Designing a nanobody against a class B acid phosphatase

The target is a class B acid phosphatase from Actinomycetes: MNLKGACAVVLAATALTATALSGTASAAPSTLPSYSQWQADVKQAVDPVIPWLRDRVAQGGSKLAIVLDIDNTSLETEYNPGRPNKPVLAVAQWADQHNVSVLFVTARTSSSSARSQLGSAGYPVDGICTRQSGEGTAEGKQRCRRELTEEGYTITANIGNRSTDLEGGDYERGFKLPDYDGQLS

The starting binder is this nanobody, numbered sequentially along its chain: QVQLQESGGGLVMTGGSLRLSCAVSGRAFRVFGVAWFRQAPGKEREFVSGMRLVSGTTYSADSVKDRFTISRDKTKNTVYLQMNSLKPEDTAVYYCAATLSVNPDAIQNEEDYDYWGQGTQVTVSS

The predicted pose of the binder on its target:
Amino acid sequence: MNLKGACAVVLAATALTATALSGTASAAPSTLPSYSQWQADVKQAVDPVIPWLRDRVAQGGSKLAIVLDIDNTSLETEYNPGRPNKPVLAVAQWADQHNVSVLFVTARTSSSSARSQLGSAGYPVDGICTRQSGEGTAEGKQRCRRELTEEGYTITANIGNRSTDLEGGDYERGFKLPDYDGQLS
Amino acid sequence: QVQLQESGGGLVMTGGSLRLSCAVSGRAFRVFGVAWFRQAPGKEREFVSGMRLVSGTTYSADSVKDRFTISRDKTKNTVYLQMNSLKPEDTAVYYCAATLSVNPDAIQNEEDYDYWGQGTQVTVSS
Repeated sequence: MNLKGACAVVLAATALTATALSGTASAAPSTLPSYSQWQADVKQAVDPVIPWLRDRVAQGGSKLAIVLDIDNTSLETEYNPGRPNKPVLAVAQWADQHNVSVLFVTARTSSSSARSQLGSAGYPVDGICTRQSGEGTAEGKQRCRRELTEEGYTITANIGNRSTDLEGGDYERGFKLPDYDGQLS
Repeated sequence: QVQLQESGGGLVMTGGSLRLSCAVSGRAFRVFGVAWFRQAPGKEREFVSGMRLVSGTTYSADSVKDRFTISRDKTKNTVYLQMNSLKPEDTAVYYCAATLSVNPDAIQNEEDYDYWGQGTQVTVSS
């Protein structure tokens, strides 16, 4: 709701002018696709989610949930910091409307900062599990899903852009978004 | 967006009982956990008792777990702290707080709470 152009303008403009520095800020080759290609790839990966969730919800059960990664999954962190990744937002909104909890599992360490950004991006947020000090990324995300399952949730869909988002189970179906061989973290 | 309002504090004699209420409004069912904290004069704020709202699992500090019980009424969006066998050392301002963090240690960790009530005074006299 309170997404104003100020964030996008400031971050995008200043980061790109740093390419005047030798080696460029995006010094890595231009292996990341354009925004429009990324969105097309995201859409292709996300299109089966709602149909699957609809069928899954019809099978019944209680405490159904989806788990979403935040950076470059729920938010367009690389391309448009702080803005929602619209195909993923649509899944979250669908889940919210169908009594499926919307939970976030993230390598970030601050739940309050994550909640603020997700709320400003328009996400329903029913819970956030963050990485603890000393944990590796995959380790923290596996712990989060295990703990959510022990809490009583059924994690029907687990959506993330990195392979580490899907390692270790504790979900019924995984949906991998593009990360272009790790170049999109 | 989430608002918490405590009530039920007051003056009570040693050995007495008191029930605190925390009315949760706004996105009340969009929080993962609710807890009571307290701050006695000259001391740091400390965890008293908390509840994970989905599982119903409760946690209480050792100093109160035989005397205080946390519960909820879903129909009124209210969380309660029943305090029995009160002692002068229970004198404090009691705060209700809510968290969206699902980490297990979050229920007991003050830094994981984003929403706080204004507090209600409990005074236990001899």

Every structure here is a computed model of the two proteins together, and every outcome is a prediction drawn from those models, not a measurement.

What do you predict V54I with P104Y will do to target engagement? The binder's V54, in CDR2, rests against the target's K63 and Y153 and makes a backbone hydrogen bond to K63. Its P104, in CDR3, lies against the target's E147.

Probably stronger engagement, so this mutant becomes the reference, the design that we edit and compare against. I54 keeps the valine's contacts and also reaches the target's E151, while Y104 only grazes E147, and the binder's Y115 eases off the target's R115. The extra carbon at 54 may fill the space better, though neither replacement is tested alone.

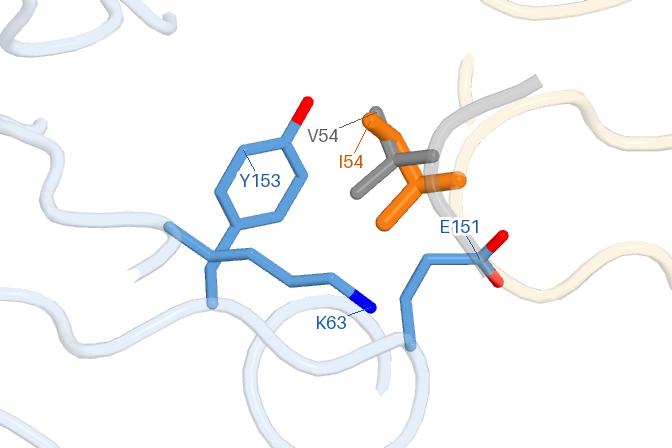
V54I is shown by the target's K63, E151 and Y153, with the old side chain gray, the new one orange and target residues blue. These views use one predicted model apiece and draw its polar contacts as dashes; the description keeps to bonds found in a majority of the models.

How does R30P with D114T alter the way the binder recognises the target? R30, in CDR1, forms salt bridges with the target's D96 and D126, and D114, in CDR3, forms one with the target's R115.

Predicted recognition worsens sharply, and the model cannot place the binder reliably. Both replacements remove a charge that had a partner, and proline may also distort CDR1.

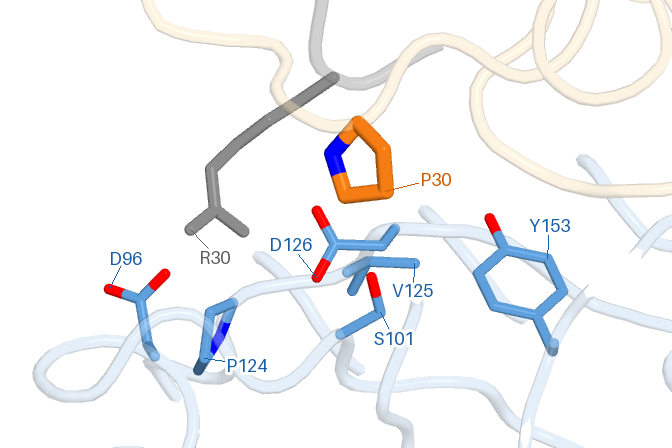
R30P is overlaid on the reference pose, near the target's D96 and D126.

Is S55Y with V102I a gain or a loss, in your view? S55, in CDR2, hydrogen bonds to the target's E151 through both backbone and side chain. V102, in CDR3, pairs its backbone with the target's I128 and nestles against G127, C129 and L148.

Seemingly a heavy loss, with no dependable pose predicted. Both side chains grow, so crowding at either site is a plausible cause.

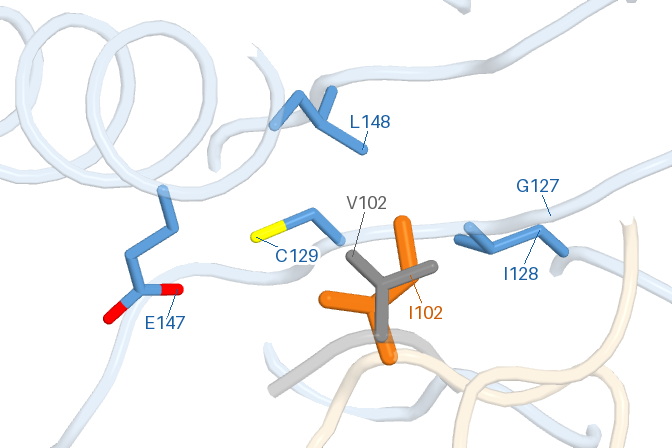
V102I appears among the target's G127, I128, C129, E147 and L148.

What should R30I with I54S do to engagement? R30 pairs with the target's two aspartates, D96 and D126, while I54 covers its K63, E151 and Y153.

Engagement is predicted to be much weaker, and no convincing complex emerges. Isoleucine cannot make salt bridges, and serine offers little packing surface, so either change could be responsible.

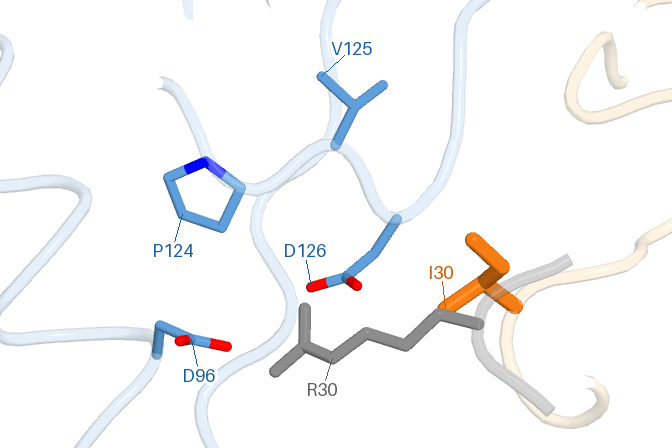
R30I is drawn with the target's D96, P124, V125 and D126.

How does recognition change if R30I comes with Y104P instead? The same salt bridges are at stake, while Y104 has only a glancing contact with the target's E147.

Modelled recognition is again far worse, with the binder's placement uncertain. Since the starting design already had proline at 104, suspicion falls mainly on losing the arginine, although this pair does not prove it.

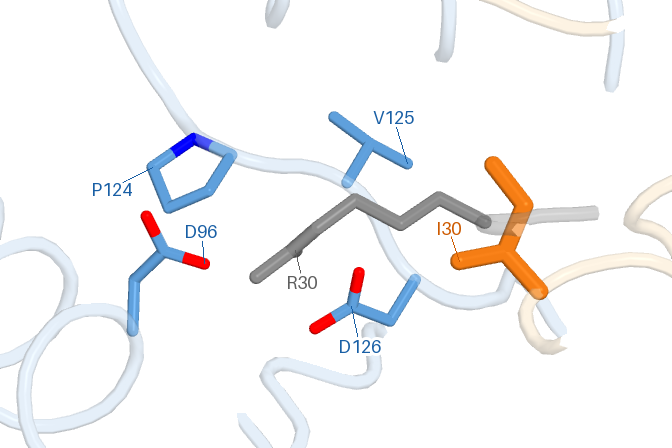
The R30I replacement is seen beside the target's D96 and P124 to D126.

Would you call S55E alone a gain or a loss? The serine sits against the target's E151 and hydrogen bonds to it.

A large loss, by prediction, leaving no trustworthy pose. Glutamate puts a longer, negatively charged side chain next to another carboxylate, so repulsion probably takes the place of a hydrogen bond.

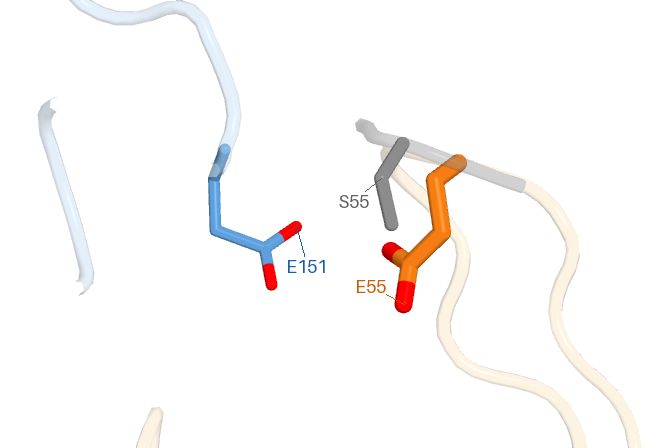
S55E is shown next to the target's E151.

Can you predict the consequence of S101P with D105N? Both sit in CDR3, where S101 brushes the target's S111 and I128, and D105 just reaches its Q132.

Probably far weaker engagement, and the model settles on no clear arrangement. Such faint contacts do not explain this. However, the binder's L100 and V102 both pair backbones with the target's I128, and a proline between them might bend that stretch out of register.

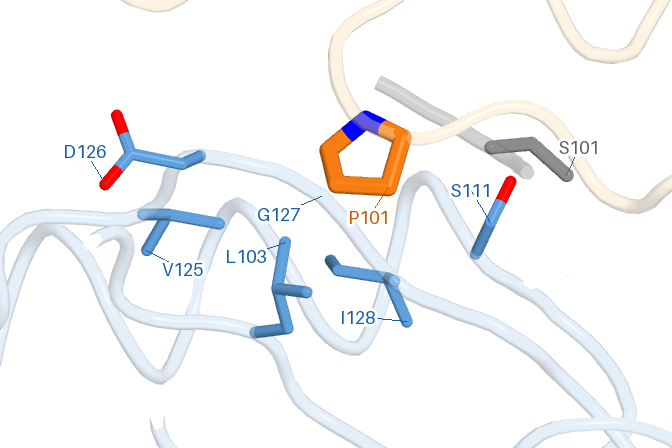
S101P is superimposed on the reference pose, with the target's S111 and I128 among the residues drawn.

How does Y115K affect recognition? In the reference, this CDR3 tyrosine only skims the target's R115.

Recognition is expected to worsen greatly, and the binder has no well-defined position. Lysine may be repelled by the arginine, or the aromatic ring may help hold CDR3 in shape. The light contact alone would not have warned us.

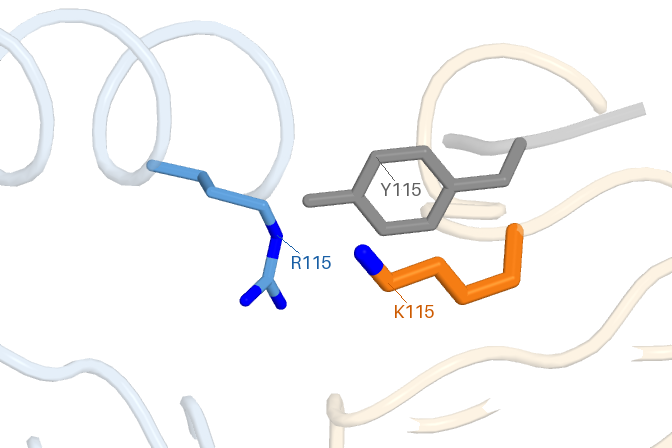
Y115K is pictured with the target's R115.

Is N103Y with D114N a gain or a loss for binding? N103, in CDR3, lies against the target's C129 and T130, hydrogen bonding to both the backbone and side chain of T130. D114 supplies the salt bridge to the target's R115.

Apparently a severe loss, with no reliable complex predicted. Tyrosine is probably too long to reproduce the asparagine's hydrogen bonds, and N114 keeps the aspartate's shape without its charge.

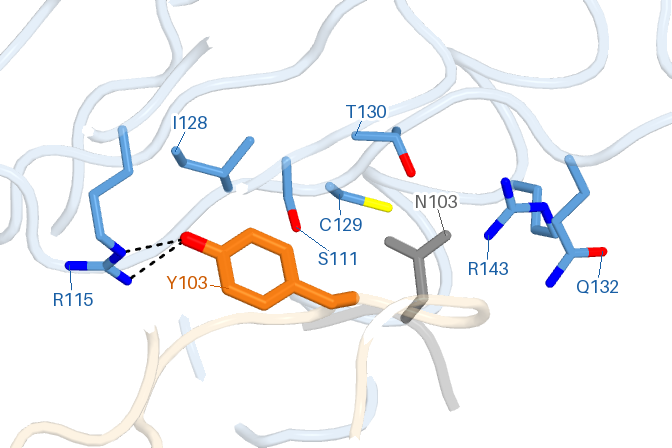
N103Y is shown amid target residues including C129, T130 and Q132.

What do you expect from S101L with Y104K? S101 hardly meets the target's S111 and I128, and Y104 is similarly loose against its E147.

Engagement is predicted to strengthen, and this mutant is the new reference. L101 now leans on the target's T130, and K104 on E147. The binder's Y115 settles back against the target's R115, while its D112 loses a hydrogen bond to the target's S111. Leucine may add buried surface and lysine may suit the acidic helix, but their shares cannot be separated.

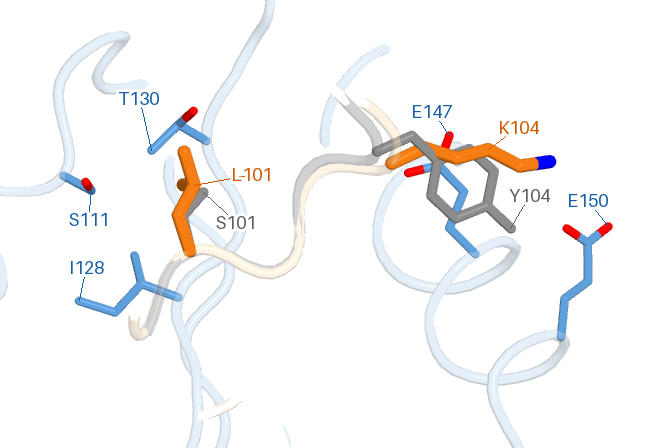
S101L and Y104K appear with the target's S111, I128, T130, E147 and E150.

How does R30F with V102Q alter recognition? R30 still bridges to the target's D96 and D126. V102 holds its backbone bond to I128 and fits against the target's G127, C129 and L148.

Computed recognition deteriorates badly, and no pose is credible. Phenylalanine offers the aspartates no charge, and glutamine brings a polar group to a largely nonpolar spot, so both may hurt.

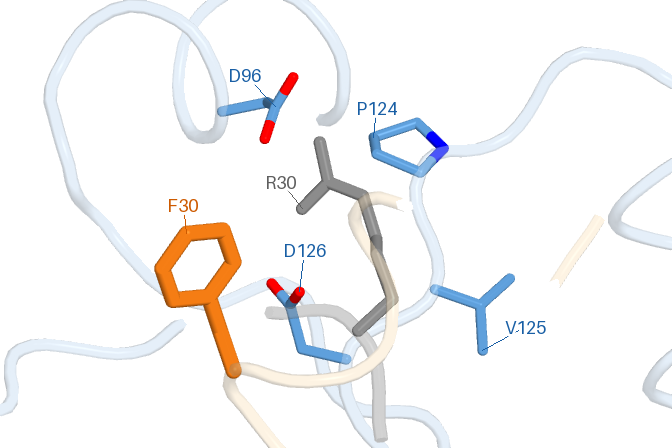
R30F is laid over the reference pose, by the target's D96, P124, V125 and D126.

Would you judge S55G a gain or a loss? Here the serine that hydrogen bonds to the target's E151 gives up its side chain altogether.

Seemingly a loss in predicted binding. G55 makes no lasting contact, and the binder's F32 moves from the target's E151 to its L103 and G127. The binder's L101 and N103 stop packing against T130 and C129 respectively, though R30 gains a hydrogen bond to the target's N99. The small hydroxyl appears to help seat the wider interface.

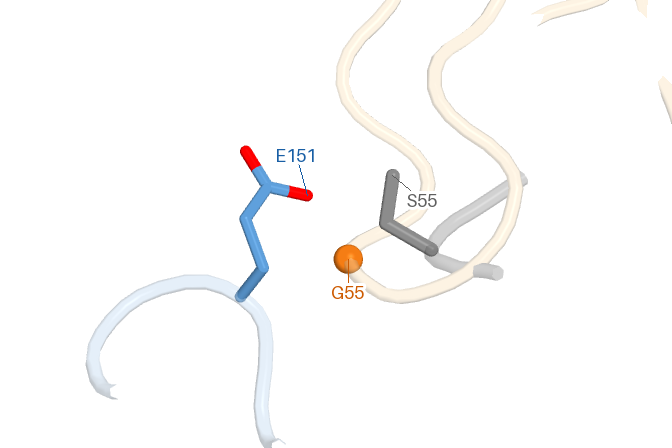
S55G is drawn alongside the target's E151.

What follows for engagement from I54W with L100D? I54 touches the target's K63, E151 and Y153, with a backbone hydrogen bond to K63. L100, in CDR3, lies along the target's R115 and pairs backbones with I128.

Probably weaker engagement, according to the model. D100 keeps those contacts and even adds a salt bridge to R115, and R30 hydrogen bonds to the target's N99. But W54 loses Y153 and the bond to K63, while the binder's S55 loses its packing against E151 and its Y115 a hydrogen bond to R115. Tryptophan may be too bulky, or the new salt bridge may not repay the cost of stripping water from an aspartate.

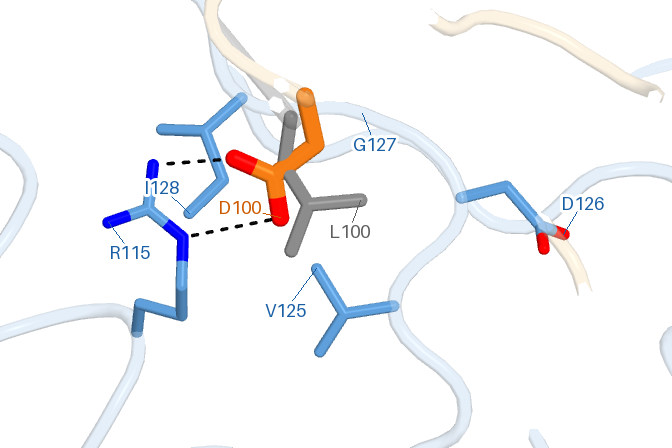
L100D is shown with the target's R115 and V125 to I128.

How does D114Q alone change recognition? The aspartate touches the target's S112 and makes the salt bridge to its R115.

Predicted recognition worsens. Q114 still meets R115 and hydrogen bonds to it, but the binder's L101 and Y115 lose their packing against T130 and R115. This single replacement suggests that a neutral hydrogen bond is a poorer substitute for the charge pair.

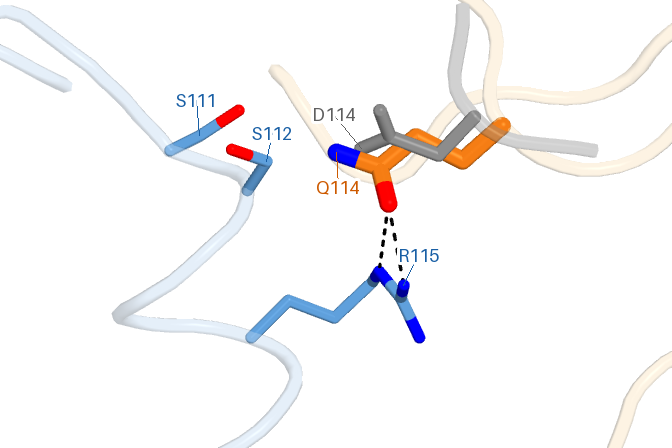
D114Q is seen near the target's S111, S112 and R115.

Is S55G with L100Q a gain or a loss, would you say? S55 bonds to the target's E151, and L100 rests on its R115 while pairing with I128.

A large predicted loss. G55 again holds nothing steadily. Q100 keeps the I128 bond but leaves R115 for the target's D126 and a hydrogen bond to the V125 backbone. The binder's I54 loses its bond to K63 and Y115 its packing, while F32 picks up the target's Y153. Since S55G alone costs less, glutamine seems to add harm, perhaps by drawing the loop out of place.

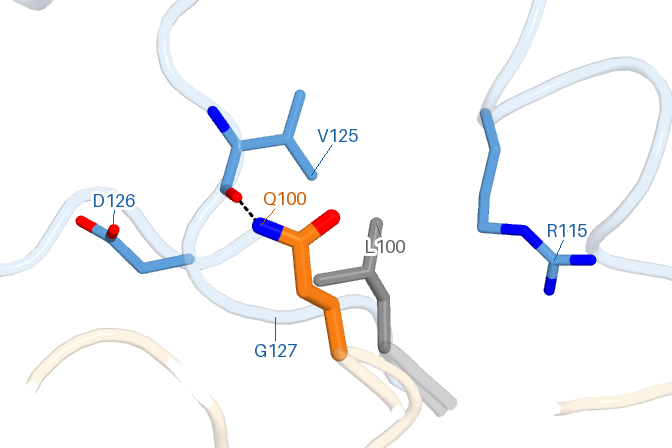
L100Q appears beside the target's R115, V125, D126 and G127.

What consequence do you predict for F32P? In the reference, this CDR1 phenylalanine lies against the target's E151.

Probably stronger engagement in the model, and the replacement is kept. P32 itself only grazes the target's D126 and G127, but the binder's R30, I54 and L100 gain packing against the target's D126, G152 and V125 respectively. In exchange, S55 loses its backbone bond to E151, V102 its contact with G127, and Y115 its packing against R115. The benefit is likely indirect, with proline shaping CDR1 or making room for its neighbours.

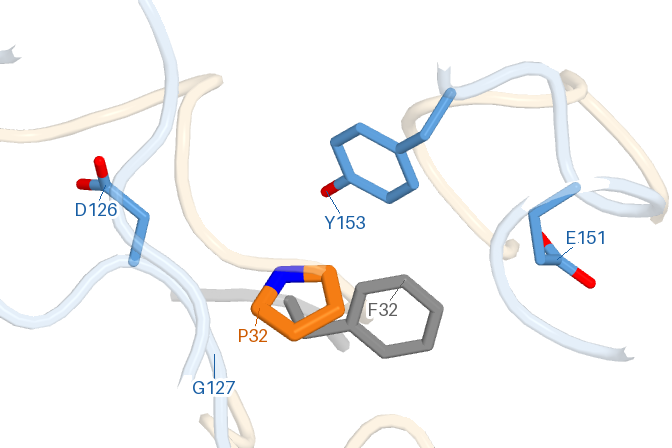
F32P is shown with the target's D126, G127, E151 and Y153.

The best design overall carries F32P, V54I, S101L and P104K, and is predicted to bind far better than the start: QVQLQESGGGLVMTGGSLRLSCAVSGRAFRVPGVAWFRQAPGKEREFVSGMRLISGTTYSADSVKDRFTISRDKTKNTVYLQMNSLKPEDTAVYYCAATLLVNKDAIQNEEDYDYWGQGTQVTVSS

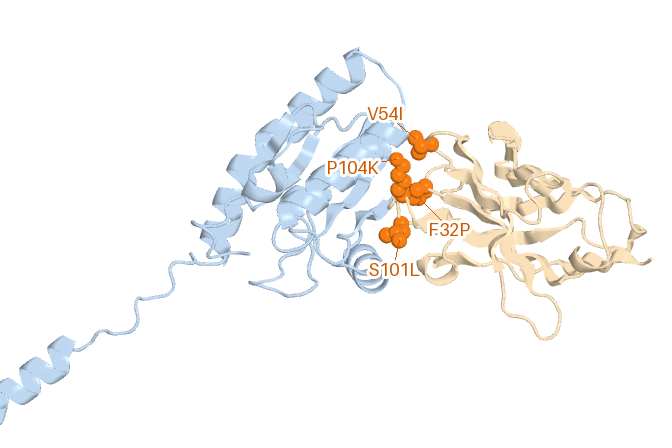
The whole final complex has the target in pale blue, the binder in pale orange and the side chains that differ from the start as orange spheres.

So what does this target want from a binder? The predictions favor complementary charges around a backbone pairing. In the confidently modelled final complex, the binder's R27 and R30 both form salt bridges with the target's D96 and D126. Its R52 pairs with E151, its K104 with E150, and its D114 with R115. Between these, the binder's L100 and V102 hydrogen bond to the backbone of the target's I128, and N103 bonds to T130.

The favored binder side chains are aliphatic at 54, 100 and 102, a small hydroxyl at 55, asparagine at 103, an acid at 114, tyrosine at 115 and proline at 32. Leucine at 101 and lysine at 104 are supported as a pair. Single replacements argue against glutamate or glycine at 55, a neutral amide at 114 and lysine at 115. Paired replacements argue, less directly, against removing R30, putting proline at 101, adding aromatic bulk at 54, 55 or 103, and making 54, 100 or 102 polar.